The target is a phage tail assembly protein from Pseudomonadota, possibly just one domain of it. Its sequence is: MSKQATAEVELDSPIKRDGGDVTTLTLRKPMSGELRGLSLADLLNLEVDAITRVLPRISTPVLTEQEARNMDPADLVACGGEISSFLLPKRLKG

The site includes two helical regions, an acidic patch near the N-terminus and the basic C-terminal tail. The binder is an antibody Fv, which starts as: VH: QVHLVQSGSELKKPGASVKVSCKASGYSLDDLLIKWVRQAPGQGLEWMGWILPLLNAQAYAQGFTGRFVFSLDTSVDTAFLEISSLKTEDTGIYYCATIYVDDDDDDDDDGEIVAVWGRGTLVTVSS VL: QSVLTQPPSASGTPGQSVNISCSGSSSNIRYLYVYWYQQLPGTAPKLLIYRNDKRPSGVPDRFSGSKSDTSASLAISGLRSEDEADYYCATSPRTVLFNLFGGGTKLTVL

This is the structural model for those sequences.
């Protein structure tokens, strides 16, 4: 079993759910199909709309777009940073 | 070894345009990330955005999504910042910069960040 | 949108230590890298600290950085007159593409 690139984000503001709050997201590297309809420049520039649209496609647990739109901004930026890092060559990862 | 050489000072009137250049040497512009930073007189540093030839992509910080345009001429390894419809509040020093991770060693460390700044171009907008 | 807050000024005497703080409008900077830049009068900024606490080659070890989940700090020990400059923190979420600068701190060495 090969390892797939992933990153974990511990949420400052947990996402409320009936079966218990989501406190941590695991994000996987998006593939080209998961980027469909999204601008690479927008994702790399941490545009909120781009991040909230890609998160449901790559998160564990799977988020809804509504949950992503309602995330605390600091948590959204943390997710966007990990996504951007997946999309860049090594010399541009901070 | 990377060097960024910026064009000289500009004195302009409101409503005019200006084009600041940033020539890269020691590295191909195709392999660089170019950031633009503004510093108004007596003020702090303000990130304007970036242009990345590798991915044919560019983005602008909030507040810079109108009259400010980044461009490239990779045949002469030069990046440009063009400001149209100049206002007096556009007066300031405009820097180009590049930042990258030095990737010549992957034995045990993440690599060192290298940051290179041009010396800045003063743009003065005055009636 | 988010603002990095630094004290507008700091001061010390030669040989002393000084700390310059940097905090976000958000309480949590856990997933951000913090960078520090020095700007000597009339010059372009120079990188002092990257990835919270690391120094580029050529930066003396009397400059050090630290970060908690809510704030970052630049410490300068053994102050010298040539340390008189403006100091800026900047944050980046895991890439070098996006930086948000703090407002800067003018350090005076008396």
């Amino acid at each position: 079993m090969s390892k797939q690139a992933t990153a974990e984000v511990e949420l400052d503001s947990p996402i409320k759910r009936d079966g218990g709050d989501v406190t941590t997201l695991t994000l996987r590297k998006p593939m080209s199909g998961e980027l469909r309809g999204l601008s690479l420049a927008d994702l790399l520039n941490l545009e909120v709309d781009a991040i909230t649209r890609v998160l449901p496609r790559i998160s564990t647990p799977v988020l809804t777009e509504q949950e992503a739109r309602n995330m605390d901004p600091a948590d959204l930026v943390a997710c966007g940073g990990e996504i951007s890092s997946f999309l860049l060559p090594k010399r541009l990862k901070g | 070894q990377v060097h960024l050489v910026q064009s000289g000072s500009e004195l302009k009137k409101p409503g005019a345009s200006v084009k600041v250049s940033c020539k890269a040497s020691g590295y191909s512009l195709d392999d660089l990330l170019i950031k633009w930073v503004r510093q108004a007189p007596g003020q702090g540093l303000e990130w304007m955005g970036w242009i990345l030839p590798l991915l044919n992509a560019q983005a602008y910080a909030q507040g810079f999504t109108g009259r400010f345009v980044f461009s490239l001429d990779t045949s002469v390894d030069t990046a440009f910042l063009e400001i149209s419809s100049l206002k007096t509040e556009d007066t300031g020093i405009y820097y180009c910069a590049t930042i990258y991770v030095d990737d010549d060693d992957d034995d045990d460390d993440d690599g060192e960040i290298v940051a290179v700044w041009g010396r800045g171009t003063l743009v003065t907008v005055s009636s | 949108q988010s603002v990095l807050t630094q004290p507008p000024s700091a001061s010390g005497t030669p040989g002393q230590s000084v700390n310059i703080s940097c905090s976000g409008s958000s309480s949590n900077i856990r997933y951000l890298y913090v960078y520090w830049y020095q700007q000597l009068p009339g010059t372009a900024p120079k990188l002092l600290i990257y990835r919270n606490d690391k120094r580029p080659s050529g930066v003396p070890d009397r400059f050090s950085g630290s970060k908690s989940d809510t704030s970052a700090s630049l410490a300068i020990s053994g102050l010298r007159s040539e340390d008189e400059a403006d100091y800026y923190c900047a944050t980046s979420p895991r890439t070098v593409l996006f930086n948000l600068f703090g407002g800067g701190t003018k350090l005076t060495v008396l």

All structures and binding outcomes here are computed predictions, untested by experiment. H: and L: mark the antibody's heavy and light chains, each numbered sequentially, and target residues have no prefix. Every mutant is built on the running best and compared with it.

Problem. Is H:L54I likely to strengthen binding?

Solution. No, it is probably neutral. In CDR-H2, leucine rests against P89, whereas isoleucine only grazes P89 and R91. That packing seems to matter little, and the starting design stays.

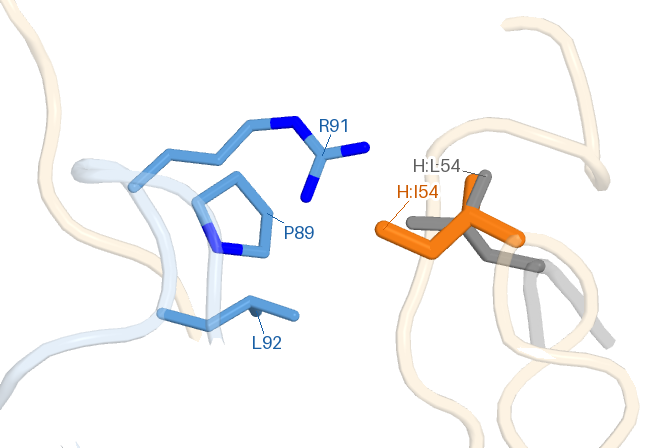
H:L54I near P89, R91 and L92, with the old side chain gray, the new one orange and target residues blue. Here and below, any dashes link polar atoms that lie close in one sampled model; the text counts only contacts that most of the models share.

Problem. How does the L:V96A mutant bind compared with the running best?

Solution. More tightly, by prediction, and it becomes the running best. This CDR-L3 residue stops packing against L92 but keeps their backbone hydrogen bond. Elsewhere, H:D31 gains a salt bridge to R91 and L:F98 meets N45, while some contacts with G94 disappear. A smaller side chain may let the tail settle differently.

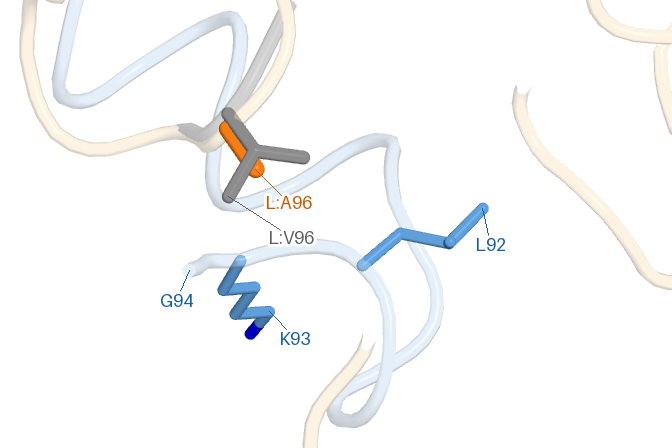
L:V96A beside L92, K93 and G94.

Problem. Is predicted binding diminished in H:D31E+H:V101N+L:A96G?

Solution. Yes, and the mutant is dropped. H:N101 preserves valine's contacts with R91, but H:E31 loses both the salt bridge and the hydrogen bond to it. L:G96 loses the backbone bond to L92, perhaps because glycine loosens the loop. No single change can be blamed.

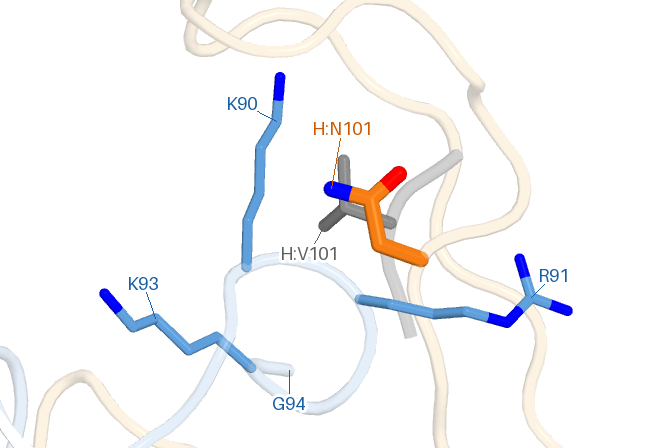
H:V101N with K90, R91, K93 and G94.

Problem. Would you call H:D31I+L:N28K+L:R51S a gain or a loss?

Solution. A predicted loss, so it is set aside. L:K28 turns a hydrogen bond with D12 into a salt bridge. However, uncharged H:I31 cannot keep the salt bridge to R91, and the short L:S51 still bonds to G94 without packing against it. These losses at the tail may outweigh the new charge pair.

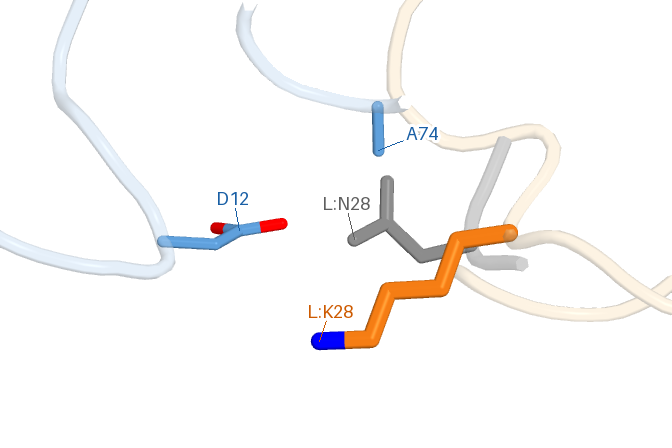
L:N28K with D12 and A74.

Problem. Is binding gained or reduced with H:Q58L+L:R30Y+L:Y35T?

Solution. Greatly reduced, in the prediction, and the running best stands. H:Q58 and its replacement both merely brush A41. In CDR-L1, L:R30 gives up its salt bridge to D12, and L:Y35 its faint contact with G94. Their neighbors also lose hydrogen bonds to D12 and E10, suggesting that the loop's hold on the acidic patch slips.

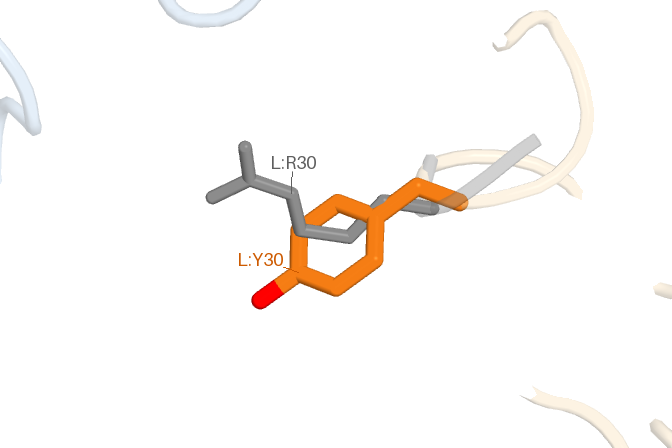
L:R30Y, with the old binder laid onto the new pose and no target residue close enough to draw.

Problem. In which direction does H:L55Y+H:V101T+L:Y50D push predicted binding?

Solution. Downward, so none is kept. H:Y55 actually adds packing against L40 and L87 and a bond to the L87 backbone, while H:T101 retains the R91 contacts. The framework change L:Y50D loses only a glancing contact with G94. The contacts do not explain the decline.

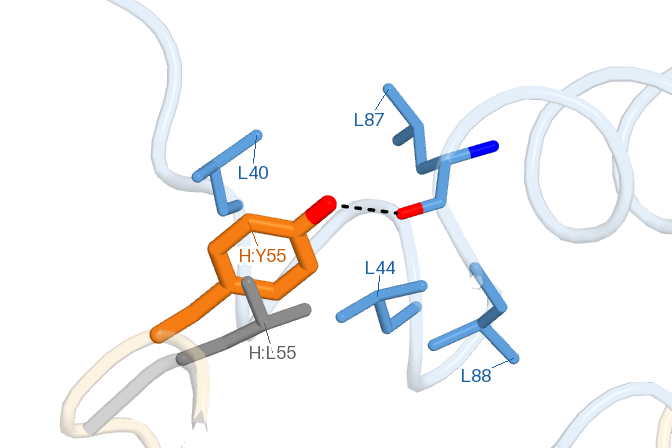
H:L55Y among L40, L44, L87 and L88.

Problem. Is H:V101R likely to strengthen binding?

Solution. Yes, likely, and it is carried forward. This CDR-H3 position keeps its backbone bond and packing with R91 and now also lies against K90, while H:I99 reaches G94. Arginine forms no salt bridge with these basic residues, so its long reach may be what helps.

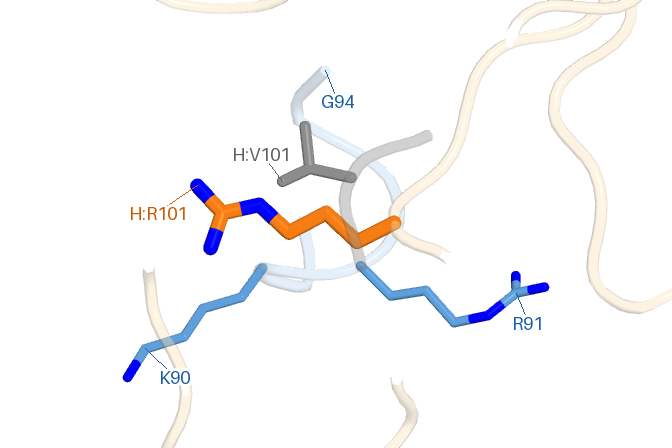
H:V101R with K90, R91 and G94.

Problem. How does H:L54I+L:Y31R bind compared with the running best?

Solution. It is predicted to bind more tightly, and both changes stay. The CDR-L1 tyrosine packs on V9 and A78 and bonds to the E10 backbone. Arginine keeps the E10 and A78 contacts, adds packing and a backbone bond at A74, and forms salt bridges with both D12 and D75. H:I54 only skims the tail and is neutral alone in the starting design, so matching the acidic patch with a positive charge is the likelier cause.

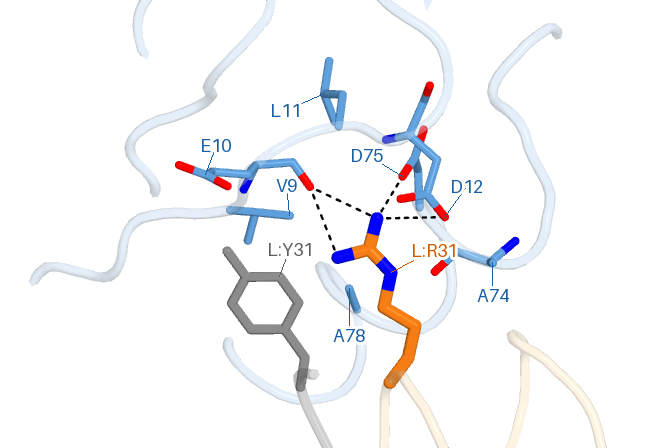
L:Y31R with V9, E10, L11, D12, A74, D75 and A78.

Problem. Is predicted binding diminished in H:A57L?

Solution. No, it is about the same, and the change is not kept. Leucine extends this CDR-H2 contact from A41 to L40, but the added hydrophobic packing brings no evident benefit by itself.

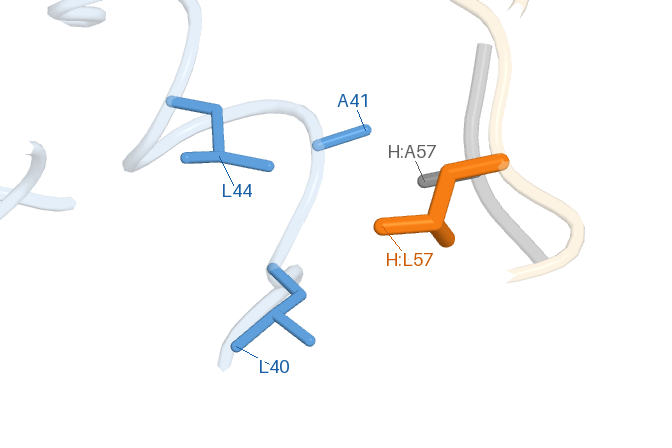
H:A57L beside L40, A41 and L44.

Problem. Is H:E112I a gain or a loss, in your view?

Solution. Seemingly neither: the prediction is a wash, and glutamate stays. Neither side chain at this CDR-H3 position touches the target consistently, which may be why removing the charge matters so little.

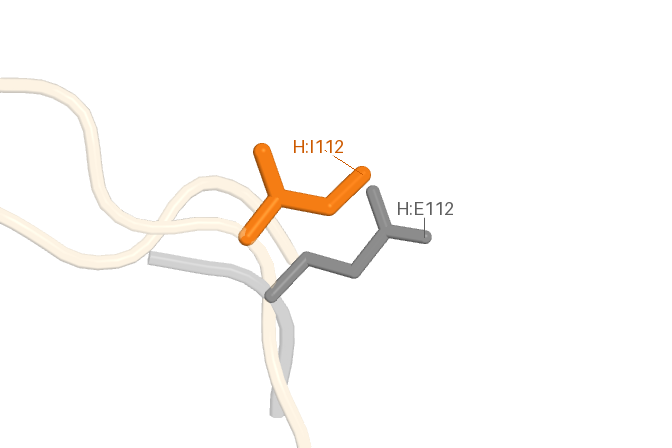
H:E112I, with no target residue near enough to draw.

Problem. Is binding gained or reduced with H:R101P+H:D106L?

Solution. Neither; predicted binding holds level, and the running best remains. Proline, lacking an amide hydrogen, loses the bonds to the R91 and K93 backbones, but packs along R91, L92 and K93, which may compensate. H:L106 keeps aspartate's bond to K90, since it comes from the binder's backbone.

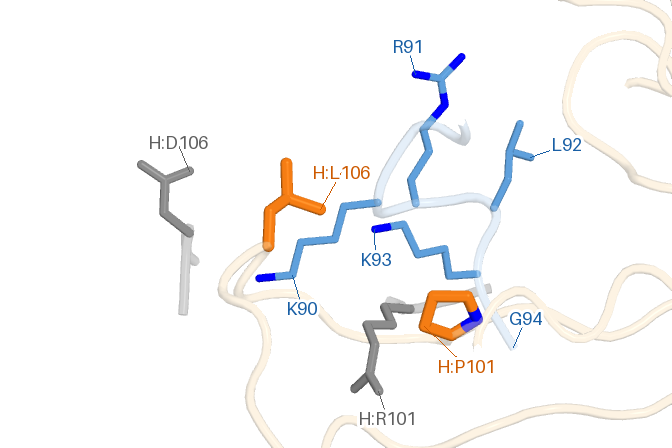
H:R101P+H:D106L with K90, R91, L92, K93 and G94.

Problem. Which way does L:R30H+L:R51Q push predicted binding?

Solution. Downward, and both arginines stay. L:Q51 reproduces the bond and packing with G94, but the shorter, mostly neutral L:H30 hardly reaches D12. The missing salt bridge is a plausible cause, though H:D31 also loses its bond to R91.

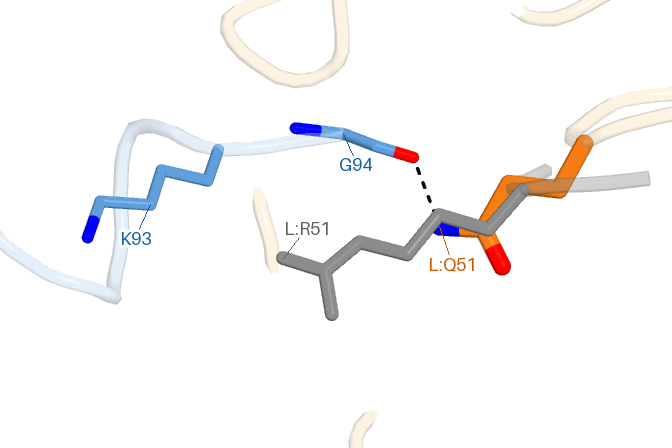
L:R51Q beside K93 and G94.

Problem. Is H:D31E+H:A57L+L:F98V likely to strengthen binding?

Solution. Yes, likely, and this becomes the running best. H:E31 keeps the backbone bond to R91, H:L57 covers L40 as well as A41, and L:V98 releases L46 while staying on N45. Elsewhere, H:L33 meets L92 and the H:Y60 backbone bonds to N45. A smaller CDR-L3 residue may improve the fit around N45, but the credit belongs to the combination: H:A57L alone is neutral, and the other two are never isolated.

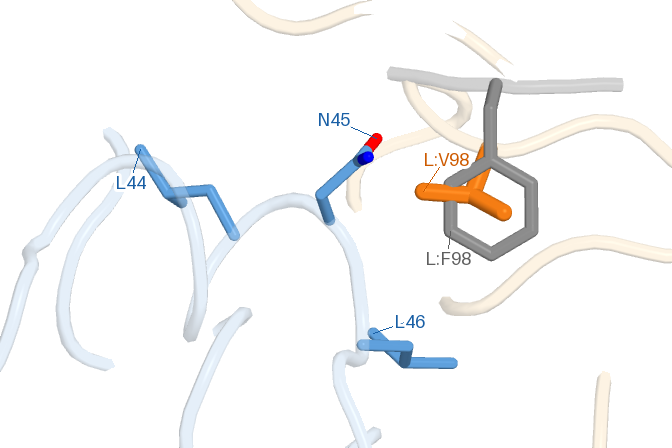
L:F98V with L44, N45 and L46.

Problem. How does H:L57Y bind compared with the running best?

Solution. More weakly, by prediction, so leucine stays. Tyrosine touches the same L40 and A41, leaving the result unexplained by contacts. A spot that accepts alanine and leucine may have too little room for a ring.

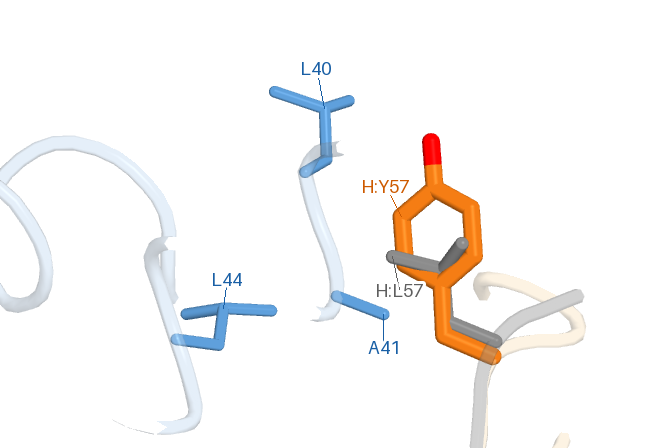
H:L57Y beside L40, A41 and L44.

Problem. Is predicted binding diminished in L:L32K+L:Y35D?

Solution. Yes, severely, and the mutant is discarded. L:K32 still packs against V77, but brings a charge to a hydrophobic contact. L:D35 loses tyrosine's hydrogen bond to the G94 backbone, and L:R51 and L:R94 also lose contacts with G94. Both steep declines so far replace L:Y35, which suggests that it matters, though it never changes alone.

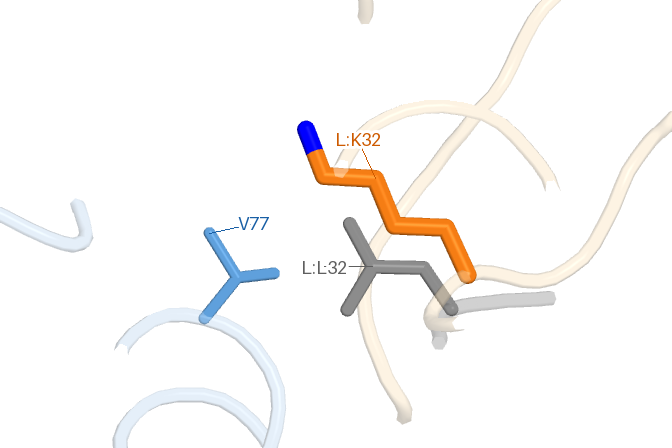
L:L32K next to V77.

Problem. Would you judge H:R101L a gain or a loss?

Solution. A predicted loss, so arginine remains. Leucine keeps the backbone bond and packing with R91, but H:L33 leaves L92, H:L52 leaves L88 and L:R94 loses its bond to S85. The effect seems indirect, through how the target sits against the surrounding loops.

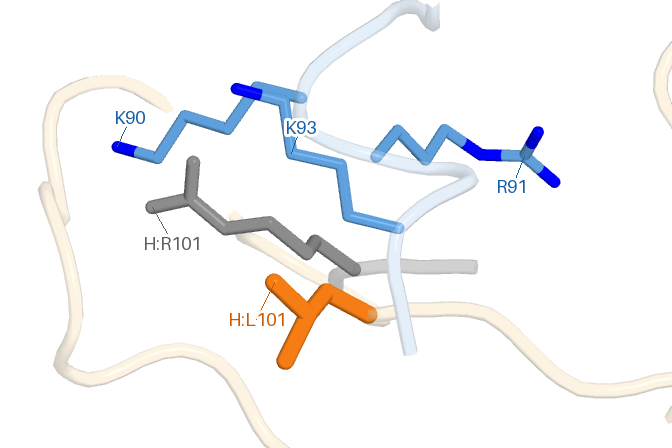
H:R101L with K90, R91 and K93.

Problem. Is binding gained or reduced with L:R30Y?

Solution. Reduced, in the prediction, and the change is dropped. Tyrosine offers D12 a hydrogen bond in place of a salt bridge, and the neighboring L:R31 and L:L32 lose their packing on A74 and V77. This lone change supports the inference that D12 favors a positive partner here.

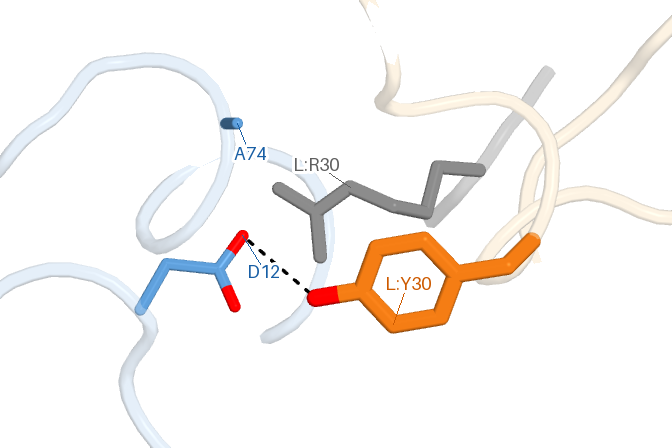
L:R30Y with D12 and A74.

The best design overall carries H:D31E+H:L54I+H:A57L+H:V101R+L:Y31R+L:V96A+L:F98V. Its modelled interface is confident, and it is predicted to bind far better than the start. Its sequence is: VH: QVHLVQSGSELKKPGASVKVSCKASGYSLDELLIKWVRQAPGQGLEWMGWILPILNLQAYAQGFTGRFVFSLDTSVDTAFLEISSLKTEDTGIYYCATIYRDDDDDDDDDGEIVAVWGRGTLVTVSS VL: QSVLTQPPSASGTPGQSVNISCSGSSSNIRRLYVYWYQQLPGTAPKLLIYRNDKRPSGVPDRFSGSKSDTSASLAISGLRSEDEADYYCATSPRTALVNLFGGGTKLTVL

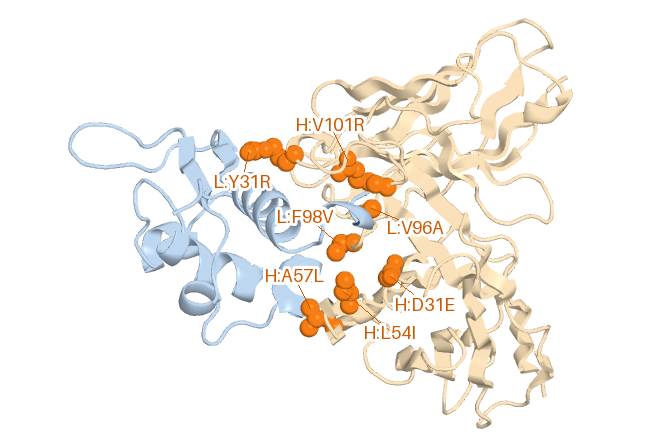
The final complex, with the target pale blue, the binder pale orange and side chains that differ from the start as orange spheres.

What does this target want? At the acidic patch, the predictions favor arginines: L:R30 for D12, and L:R31 for both D12 and D75. Along the tail, they favor backbone hydrogen bonds to R91 from H:E31 and H:R101, with L:Y35, L:R51 and L:R94 gathered around G94. Arginine fares better than valine or leucine at H:101, and alanine better than valine at L:96.

On the helices, the favored design offers mostly nonpolar side chains: H:W50, H:L57 and L:L97 across L40, A41 and L44, with L:V98 on N45 and L:L32 on V77. The predictions argue against removing the charge at L:30, placing tyrosine at H:57 and, less certainly, shortening L:Y35. Extra hydrophobic contact alone is no assurance of better predicted binding.